# Reshaping a nanobody against an archaeal HxlR-type protein

Target sequence: MEDTQEKEPLKILFSKGTKEMLAFTVEKGAVRHKDLLQFGNPHLVNGRLQYLYSHGLLQHHFVKDDARREWYEPTEKGRKVLTCMLYLEEVVVRDFAGPCHVLAGDR

Starting nanobody: EVQLVESGGGLVQTGGSLRLSCTASGSLSDLSDMGWYRQVPGTQYELVAGITDRGSTYYEDSVKGRFTISRDNAKNTLYLQMNSLKPEDTGMYYCAGVNPRLVRLSWGQGTQVTVSS

In silico complex, binder last:
């Protein structure tokens, strides 16, 4: 399998497709598995979803009594992680003061 | 693609006020977390104030109580109200926002703020 294990918690986060899948969920607000297949084959997408869900970056939803609808939504943690990832990219190319979470808001 | 354009900068006396505006060419609601940055050319960028897409705010310590960030998605505009300005607030002010569709931070071109003594 191509996905890394939990002992390197950032490896999958920075692997192909993860950032884009997280960003897409933030853009849309709610997505289904099929909507994520634009970012990779089902095996890759399943692995990235498992990572994102298990680390609390996405929340998995389903409606037991209504057509078995399933979807994913970004969590507050997921939104913060996306912001930090994109801010980190800016830190690589520019010189910034302050911590990497400054856009995400706190308090 | 969302383009960000800042306005409202200028020359102001110490103790004065300015209100910066950042207008999006598309929809501001397409951006998630946003913020105002400042830079003296050749120096570091500094996050001045930030606001999440759910309205939580952040302020750099030196501006707390003097600056207020706000976001009006209906008017397609991010604001920075700057009161009690000091010479050390002088710099180029940029609006920036997380664009989840493009998977990047989008930046404006900046507006100059100069605070004279």

The target is an HTH hxlR-type domain-containing protein from unclassified Theionarchaea. The site combines helical residues, including A23, V26, L82, L86, Y87 and E90, with loop residues between R94 and D106.

All structures and binding effects here are computed estimates, not measurements. Each mutant is compared with the template, the best design so far. Substitutions are always in the binder, and numbering runs sequentially along each chain, without an antibody scheme.

## V103→Y

Q: The starting nanobody cannot be placed reliably on the target, so V103 in CDR3 has no known partners. What does tyrosine do here?

A: It is predicted to weaken binding. Placement stays uncertain, so contacts cannot explain why.

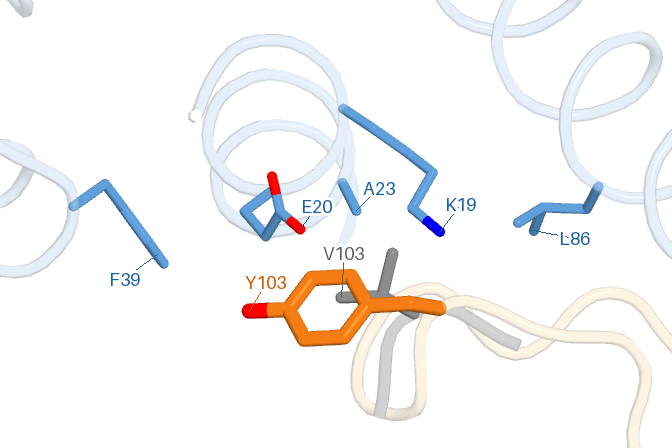
V103→Y, with the old side chain gray, the new one orange, and target K19, E20, A23, F39 and L86 blue. Only one of the repeated predictions is pictured each time, with dashes for its possible hydrogen bonds; the text follows the consensus of the predictions, so the two can differ.

## L105→T

Q: L105 in CDR3 also lacks known partners. How does the smaller, polar threonine fare?

A: Predicted binding is about the same, still without a reliable pose. The template keeps leucine.

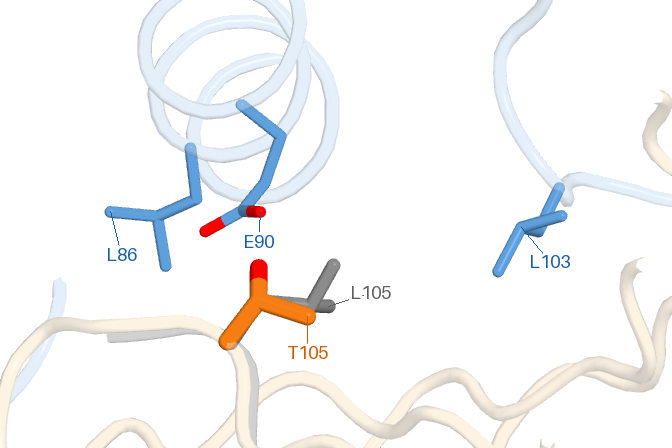
L105→T beside target L86, E90 and L103.

## V98→A + R101→Q

Q: These CDR3 residues have no established contacts. What follows from trimming one and neutralizing the other?

A: The calculation disfavors the pair, and no dependable interface emerges to suggest a cause.

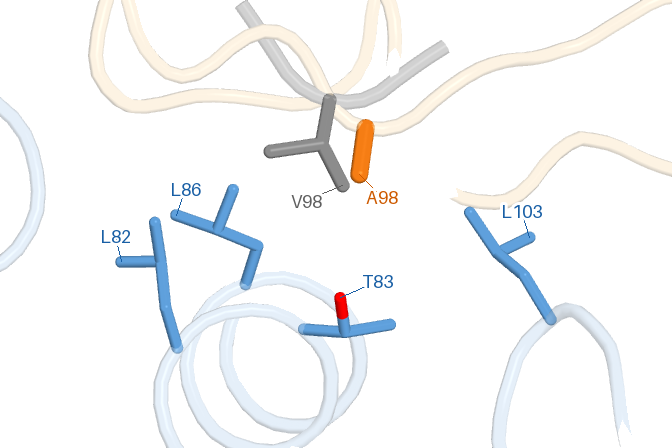
V98→A with target L82, T83, L86 and L103.

## Y58→F + V98→F

Q: With partners still unknown, Y58 in CDR2 loses its hydroxyl and V98 gains a ring. What happens?

A: This is a poorer predicted binder, with a pose too uncertain to interpret.

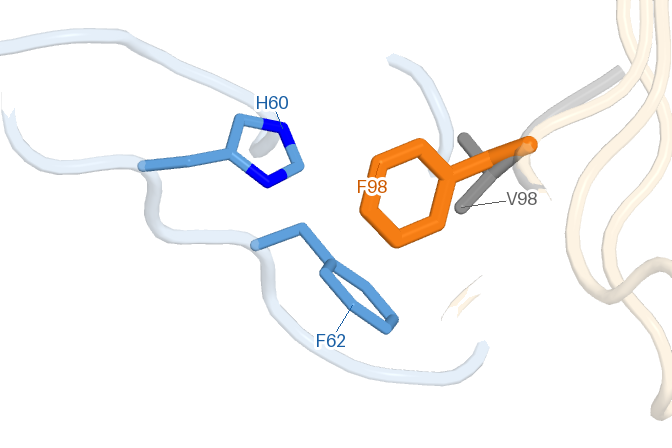
V98→F near target H60 and F62, with the old binder laid onto the new pose.

## I51→W + R54→E + L105→S

Q: None of these has assigned contacts. What about added bulk and a reversed charge in CDR2, plus a serine in CDR3?

A: Together they are predicted to weaken binding. The pose remains unresolved, and no single substitution can be blamed.

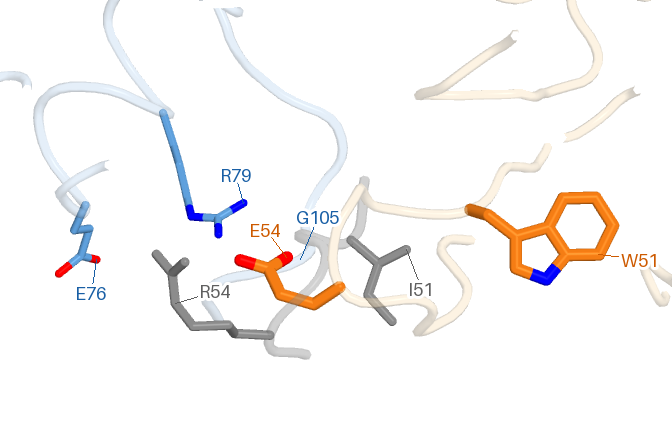
R54→E and I51→W with target E76, R79 and G105.

## V103→R + L105→I

Q: One unplaced CDR3 residue gains a charge, and the other shifts its branch point. What is the effect?

A: The calculation sees little difference. Placement remains doubtful, and neither substitution is kept.

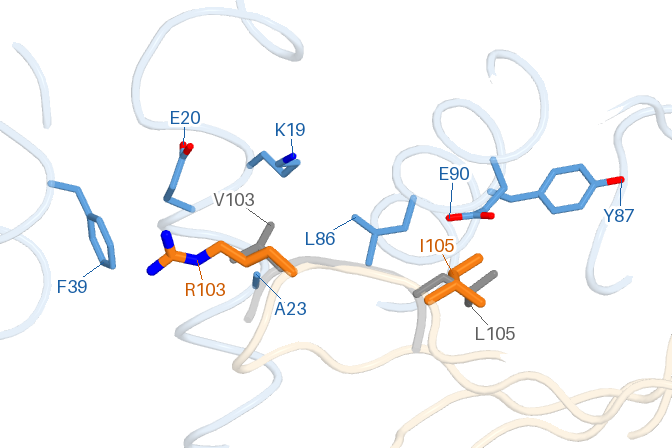
V103→R and L105→I with target residues including E20, F39, L86 and Y87.

## R104→Y

Q: R104 in CDR3 has no known partner. How does an uncharged aromatic compare?

A: Tyrosine is disfavored by the calculation, again without a trustworthy pose to explain it.

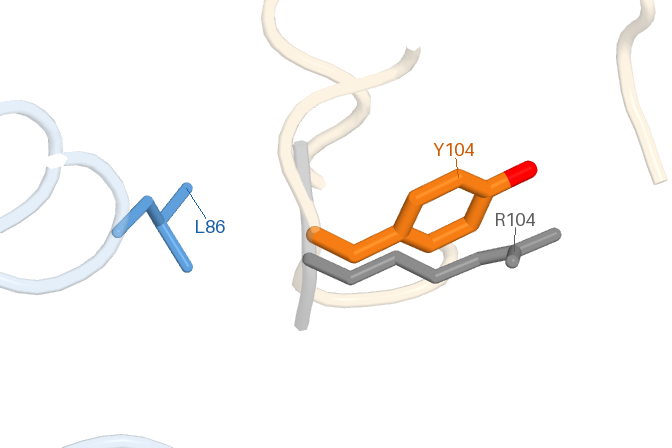
R104→Y near target L86.

## S32→L

Q: S32 in CDR1 is small and polar, with no assignable contacts. What does leucine do?

A: It gives a far better predicted binder, which becomes the template. The nanobody now has a credible pose, with L32 against target V26. Leucine probably supplies a hydrophobic anchor, shielding this helical surface from water as serine could not.

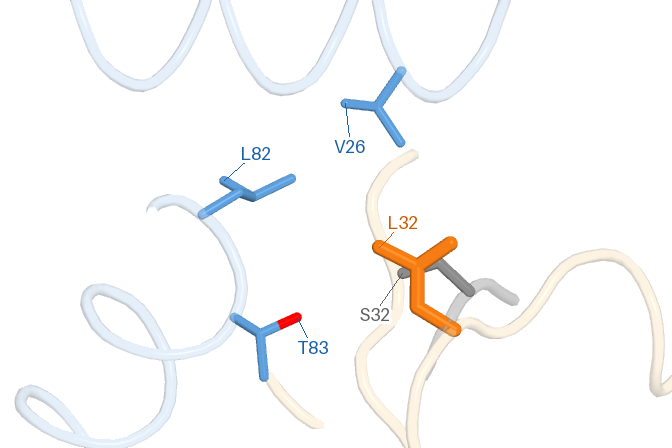
S32→L with target V26, L82 and T83.

## G35→Y + Y58→N + L105→I

Q: G35 in CDR1 makes no lasting contact. Y58 hydrogen-bonds to target H101 and lies against H101 and R107, while L105 meets target L86 and E90. What if all three change?

A: The combination is predicted to strengthen binding and is carried forward. Y35 rests against target H101 and A104, N58 forms a backbone-to-backbone hydrogen bond with target A104, and I105 adds target Y87 to leucine's contacts. Binder Y37 also gains a hydrogen bond to target H101. A closer fit to the target loop may explain the gain, though the contributions cannot be separated.

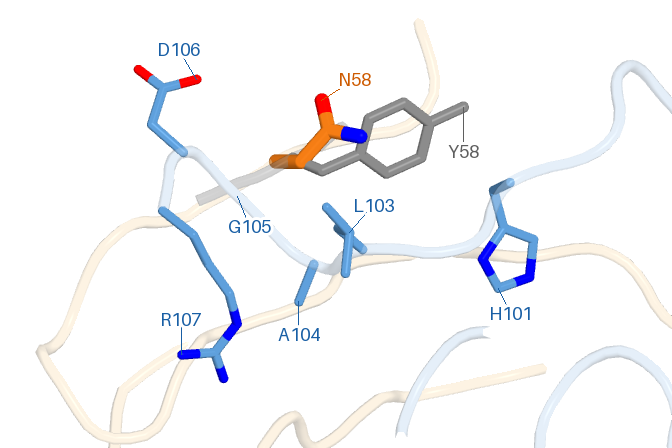
Y58→N with target H101 and L103 through R107.

## Y35→G + V103→R

Q: Y35 contacts target H101 and A104, and V103 contacts target K19 and A23. How do glycine and arginine compare?

A: The mutant is a poorer predicted binder. G35 has no persistent partner, binder Y37 loses its bond to target H101, and R103 lies against target E20, A23 and F39. Lost loop packing is a plausible cause, but arginine may contribute.

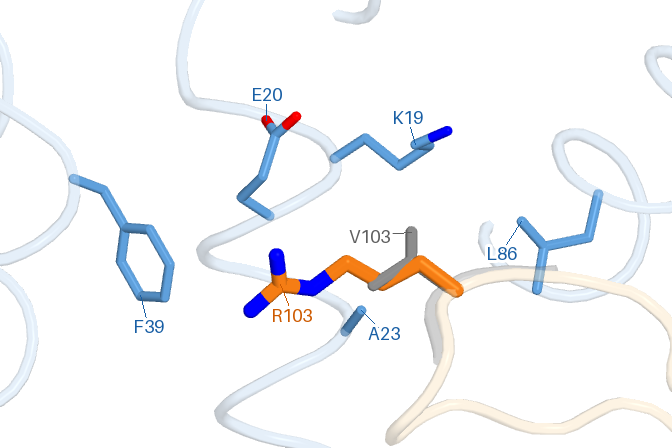
V103→R among target K19, E20, A23, F39 and L86.

## L32→F + N99→P + I105→L

Q: L32 meets target V26, N99 in CDR3 grazes target L86, and I105 covers target L86, Y87 and E90. What do these replacements do?

A: They are strongly disfavored by the calculation, and the reliable pose disappears. An earlier template docked with L105, so suspicion falls on the other two. Phenylalanine may crowd the anchor, or proline may distort CDR3.

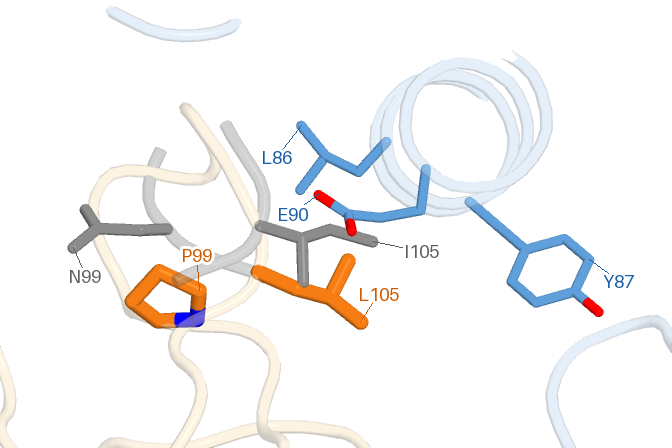
I105→L and N99→P with target L86, Y87 and E90.

## S56→H

Q: S56 in CDR2 sits against target G105. What does histidine change?

A: Predicted binding hardly moves, and serine stays. H56 hydrogen-bonds to target R107, and binder N58 gains packing against target A104. However, binder Y35 loses its packing and Y37 its bond with target H101, and binder Q44 loses its bond to target D95. Gains and losses seem to cancel.

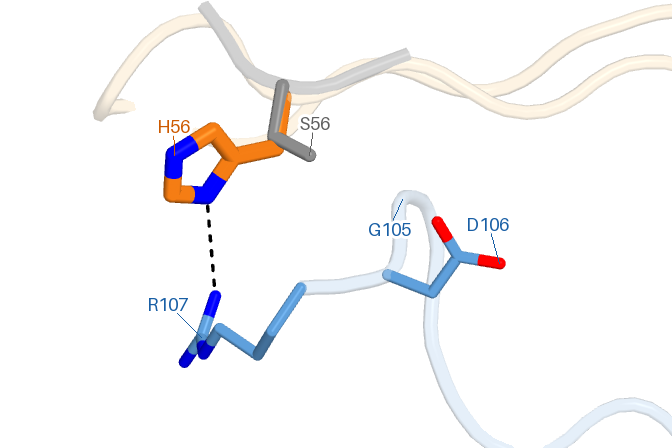
S56→H beside target G105, D106 and R107.

## I51→F + D53→I

Q: In CDR2, I51 brushes target A104 and D53 forms a salt bridge with target R107. How do phenylalanine and isoleucine fare?

A: The calculation rates them about level with the template, which stays. F51 only skims target L103, and I53 target R79. The salt bridge appears dispensable, perhaps because water competes for its charges.

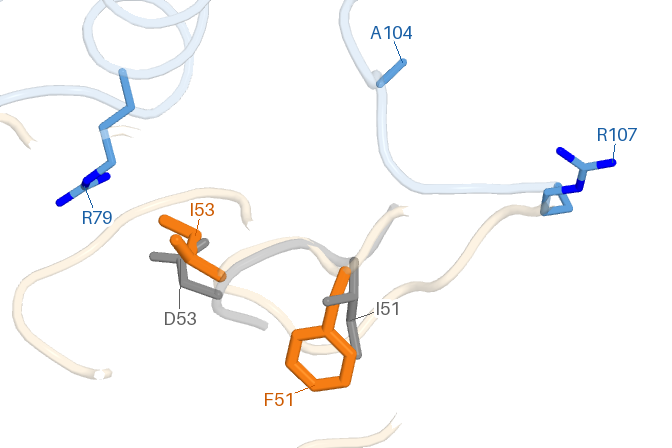
D53→I and I51→F with target R79, A104 and R107.

## D30→K + N99→S

Q: D30 in CDR1 has no consistent target partner, and N99 just reaches target L86. What follows from reversing the first's charge and shortening the second?

A: The pair is favored by the calculation and joins the template. K30 still lacks a steady partner and S99 still only grazes target L86, but binder P100 now nestles against target L82. Serine may let CDR3 settle differently, or lysine may suit the target's acidic residues at a distance. The contacts do not decide between these ideas.

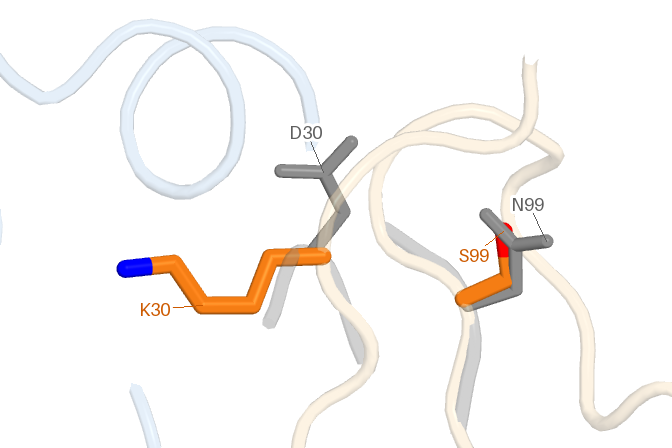
N99→S and D30→K, with no target residue close enough to draw.

## L102→E

Q: L102 in CDR3 makes no sustained target contact. What does a negative charge do here?

A: Predicted binding is essentially unchanged, and leucine is retained. Glutamate also finds no partner, suggesting that this position lies outside the interface.

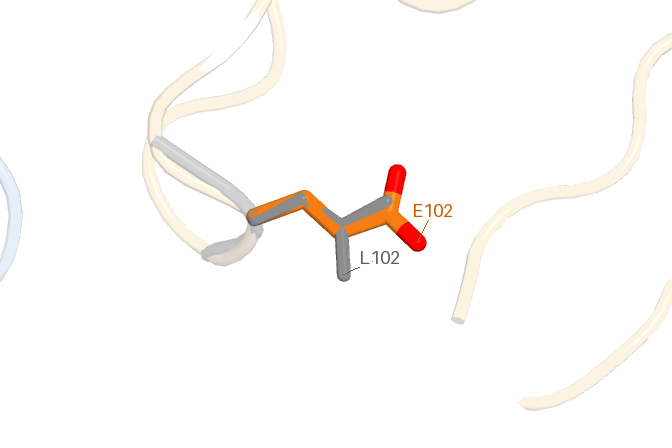
L102→E, with no target residue near enough to show.

## L32→I + R101→K + V103→R

Q: L32 meets target V26, R101 meets target E27, and V103 meets target K19 and A23. What comes of two conservative swaps and an added charge?

A: They are predicted to weaken binding. I32 and K101 keep the same partners, while R103 contacts target E20 and A23. Binder D33 trades its hydrogen bond to the target A104 backbone for one to target T83. Binder D53 gains a salt bridge with target R79, and binder N58 packs against target L103.

These new contacts may reflect a shifted, less suitable fit. V103→R has accompanied a predicted loss in both docked templates that received it, but has not been tested alone.

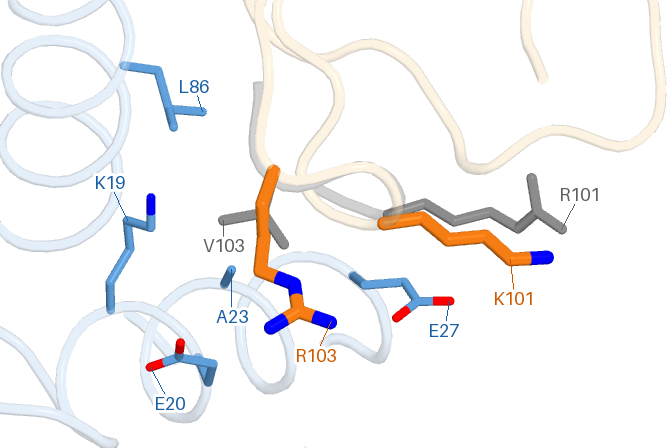
V103→R and R101→K with target K19, E20, A23, E27 and L86.

## T52→D

Q: T52 in CDR2 rests against target A104. How does aspartate compare?

A: It is a comparable predicted binder and is not adopted. D52 keeps the contact, so similar size may matter more here than charge.

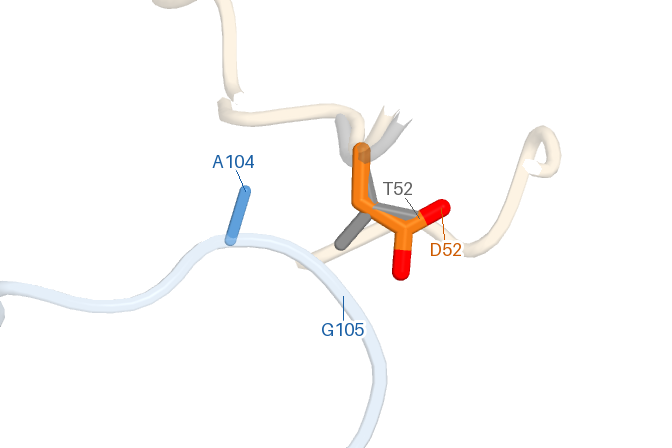
T52→D beside target A104 and G105.

## Y35→L + I51→Y

Q: In this template, Y35 hydrogen-bonds to the target V102 backbone and lies against target A104, which I51 brushes. What do leucine and tyrosine do?

A: The calculation shows no clear preference, so the template stands. L35 packs against target Y87 and L103, and Y51 skims target L103.

Binder D33 and T52 lose their hold on target A104. In exchange, binder D33 hydrogen-bonds to target Y87, binder N58 bonds to the target A104 backbone, and binder D53 pairs with target R79. Leucine's alternative packing and these polar contacts probably compensate.

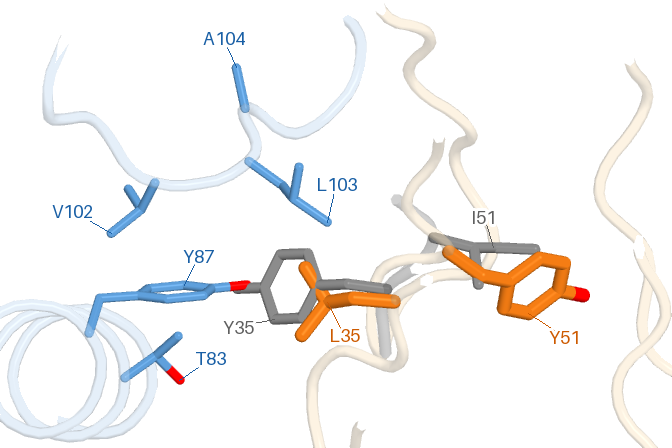
Y35→L and I51→Y with target T83, Y87, V102, L103 and A104.

## L32→V + R54→K

Q: L32 contacts target V26, while R54 forms a salt bridge with target E76 near the like-charged target R79. What happens when both are shortened?

A: The result is a poorer predicted binder. K54 keeps both charge interactions, but V32 scarcely reaches target V26, and binder D33 and T52 lose their contacts with target A104. A loosened hydrophobic anchor is the likelier cause, although the substitutions were not tested separately.

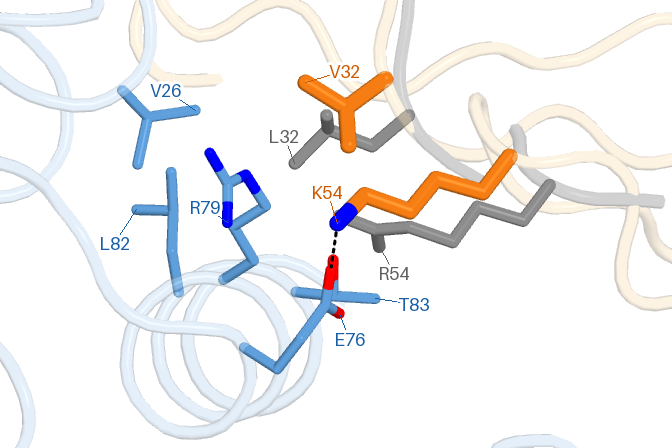
R54→K and L32→V with target V26, E76, R79, L82 and T83.

## D30→K + S32→L + G35→Y + Y58→N + N99→S + L105→I

The best design carries these six substitutions. It is a far better predicted binder than the start, with a confidently modelled interface.

Final sequence: EVQLVESGGGLVQTGGSLRLSCTASGSLSKLLDMYWYRQVPGTQYELVAGITDRGSTNYEDSVKGRFTISRDNAKNTLYLQMNSLKPEDTGMYYCAGVSPRLVRISWGQGTQVTVSS

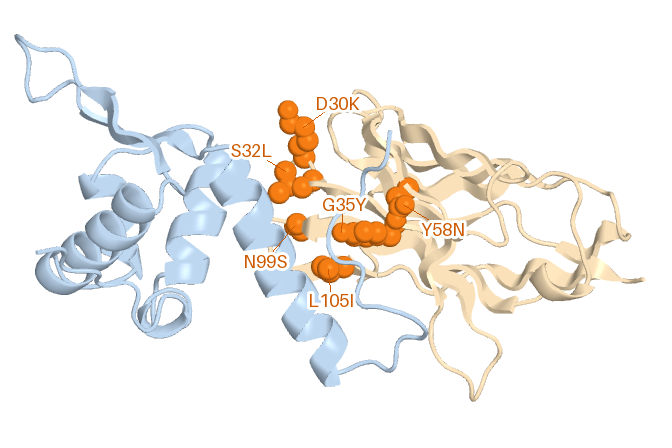
The final complex, with the target pale blue, the binder pale orange, and side chains that differ from the start as orange spheres.

## What this target wants from a binder

On the target helices, the predictions favor nonpolar packing. The clearest case is binder L32 against target V26. CDR3 extends this surface, with V98 on target T83, P100 on target V26, E27 and L82, V103 on target K19 and A23, and I105 on target L86, Y87 and E90. Binder R54 adds a salt bridge to target E76.

Along the target loop, they favor a substantial side chain at binder position 35, tyrosine or possibly leucine, and hydrogen bonds to the target backbone, as from binder D33 and Y35. The framework contributes too: binder Y37, Q44, Y45 and W107 gather around target R94 to A97, binder W107 hydrogen-bonds to target E90, and binder L47 meets target H101. Binder K30, Y35, N58, S99 and I105 are favored in combinations, so their individual worth is uncertain.

Binder positions 51, 52, 53, 56 and 102 tolerate some changes without predicted gain. The predictions argue against shrinking, rebranching or enlarging L32, and against glycine at 35, proline at 99 and arginine at 103, though each of these warnings comes from mutants with several substitutions.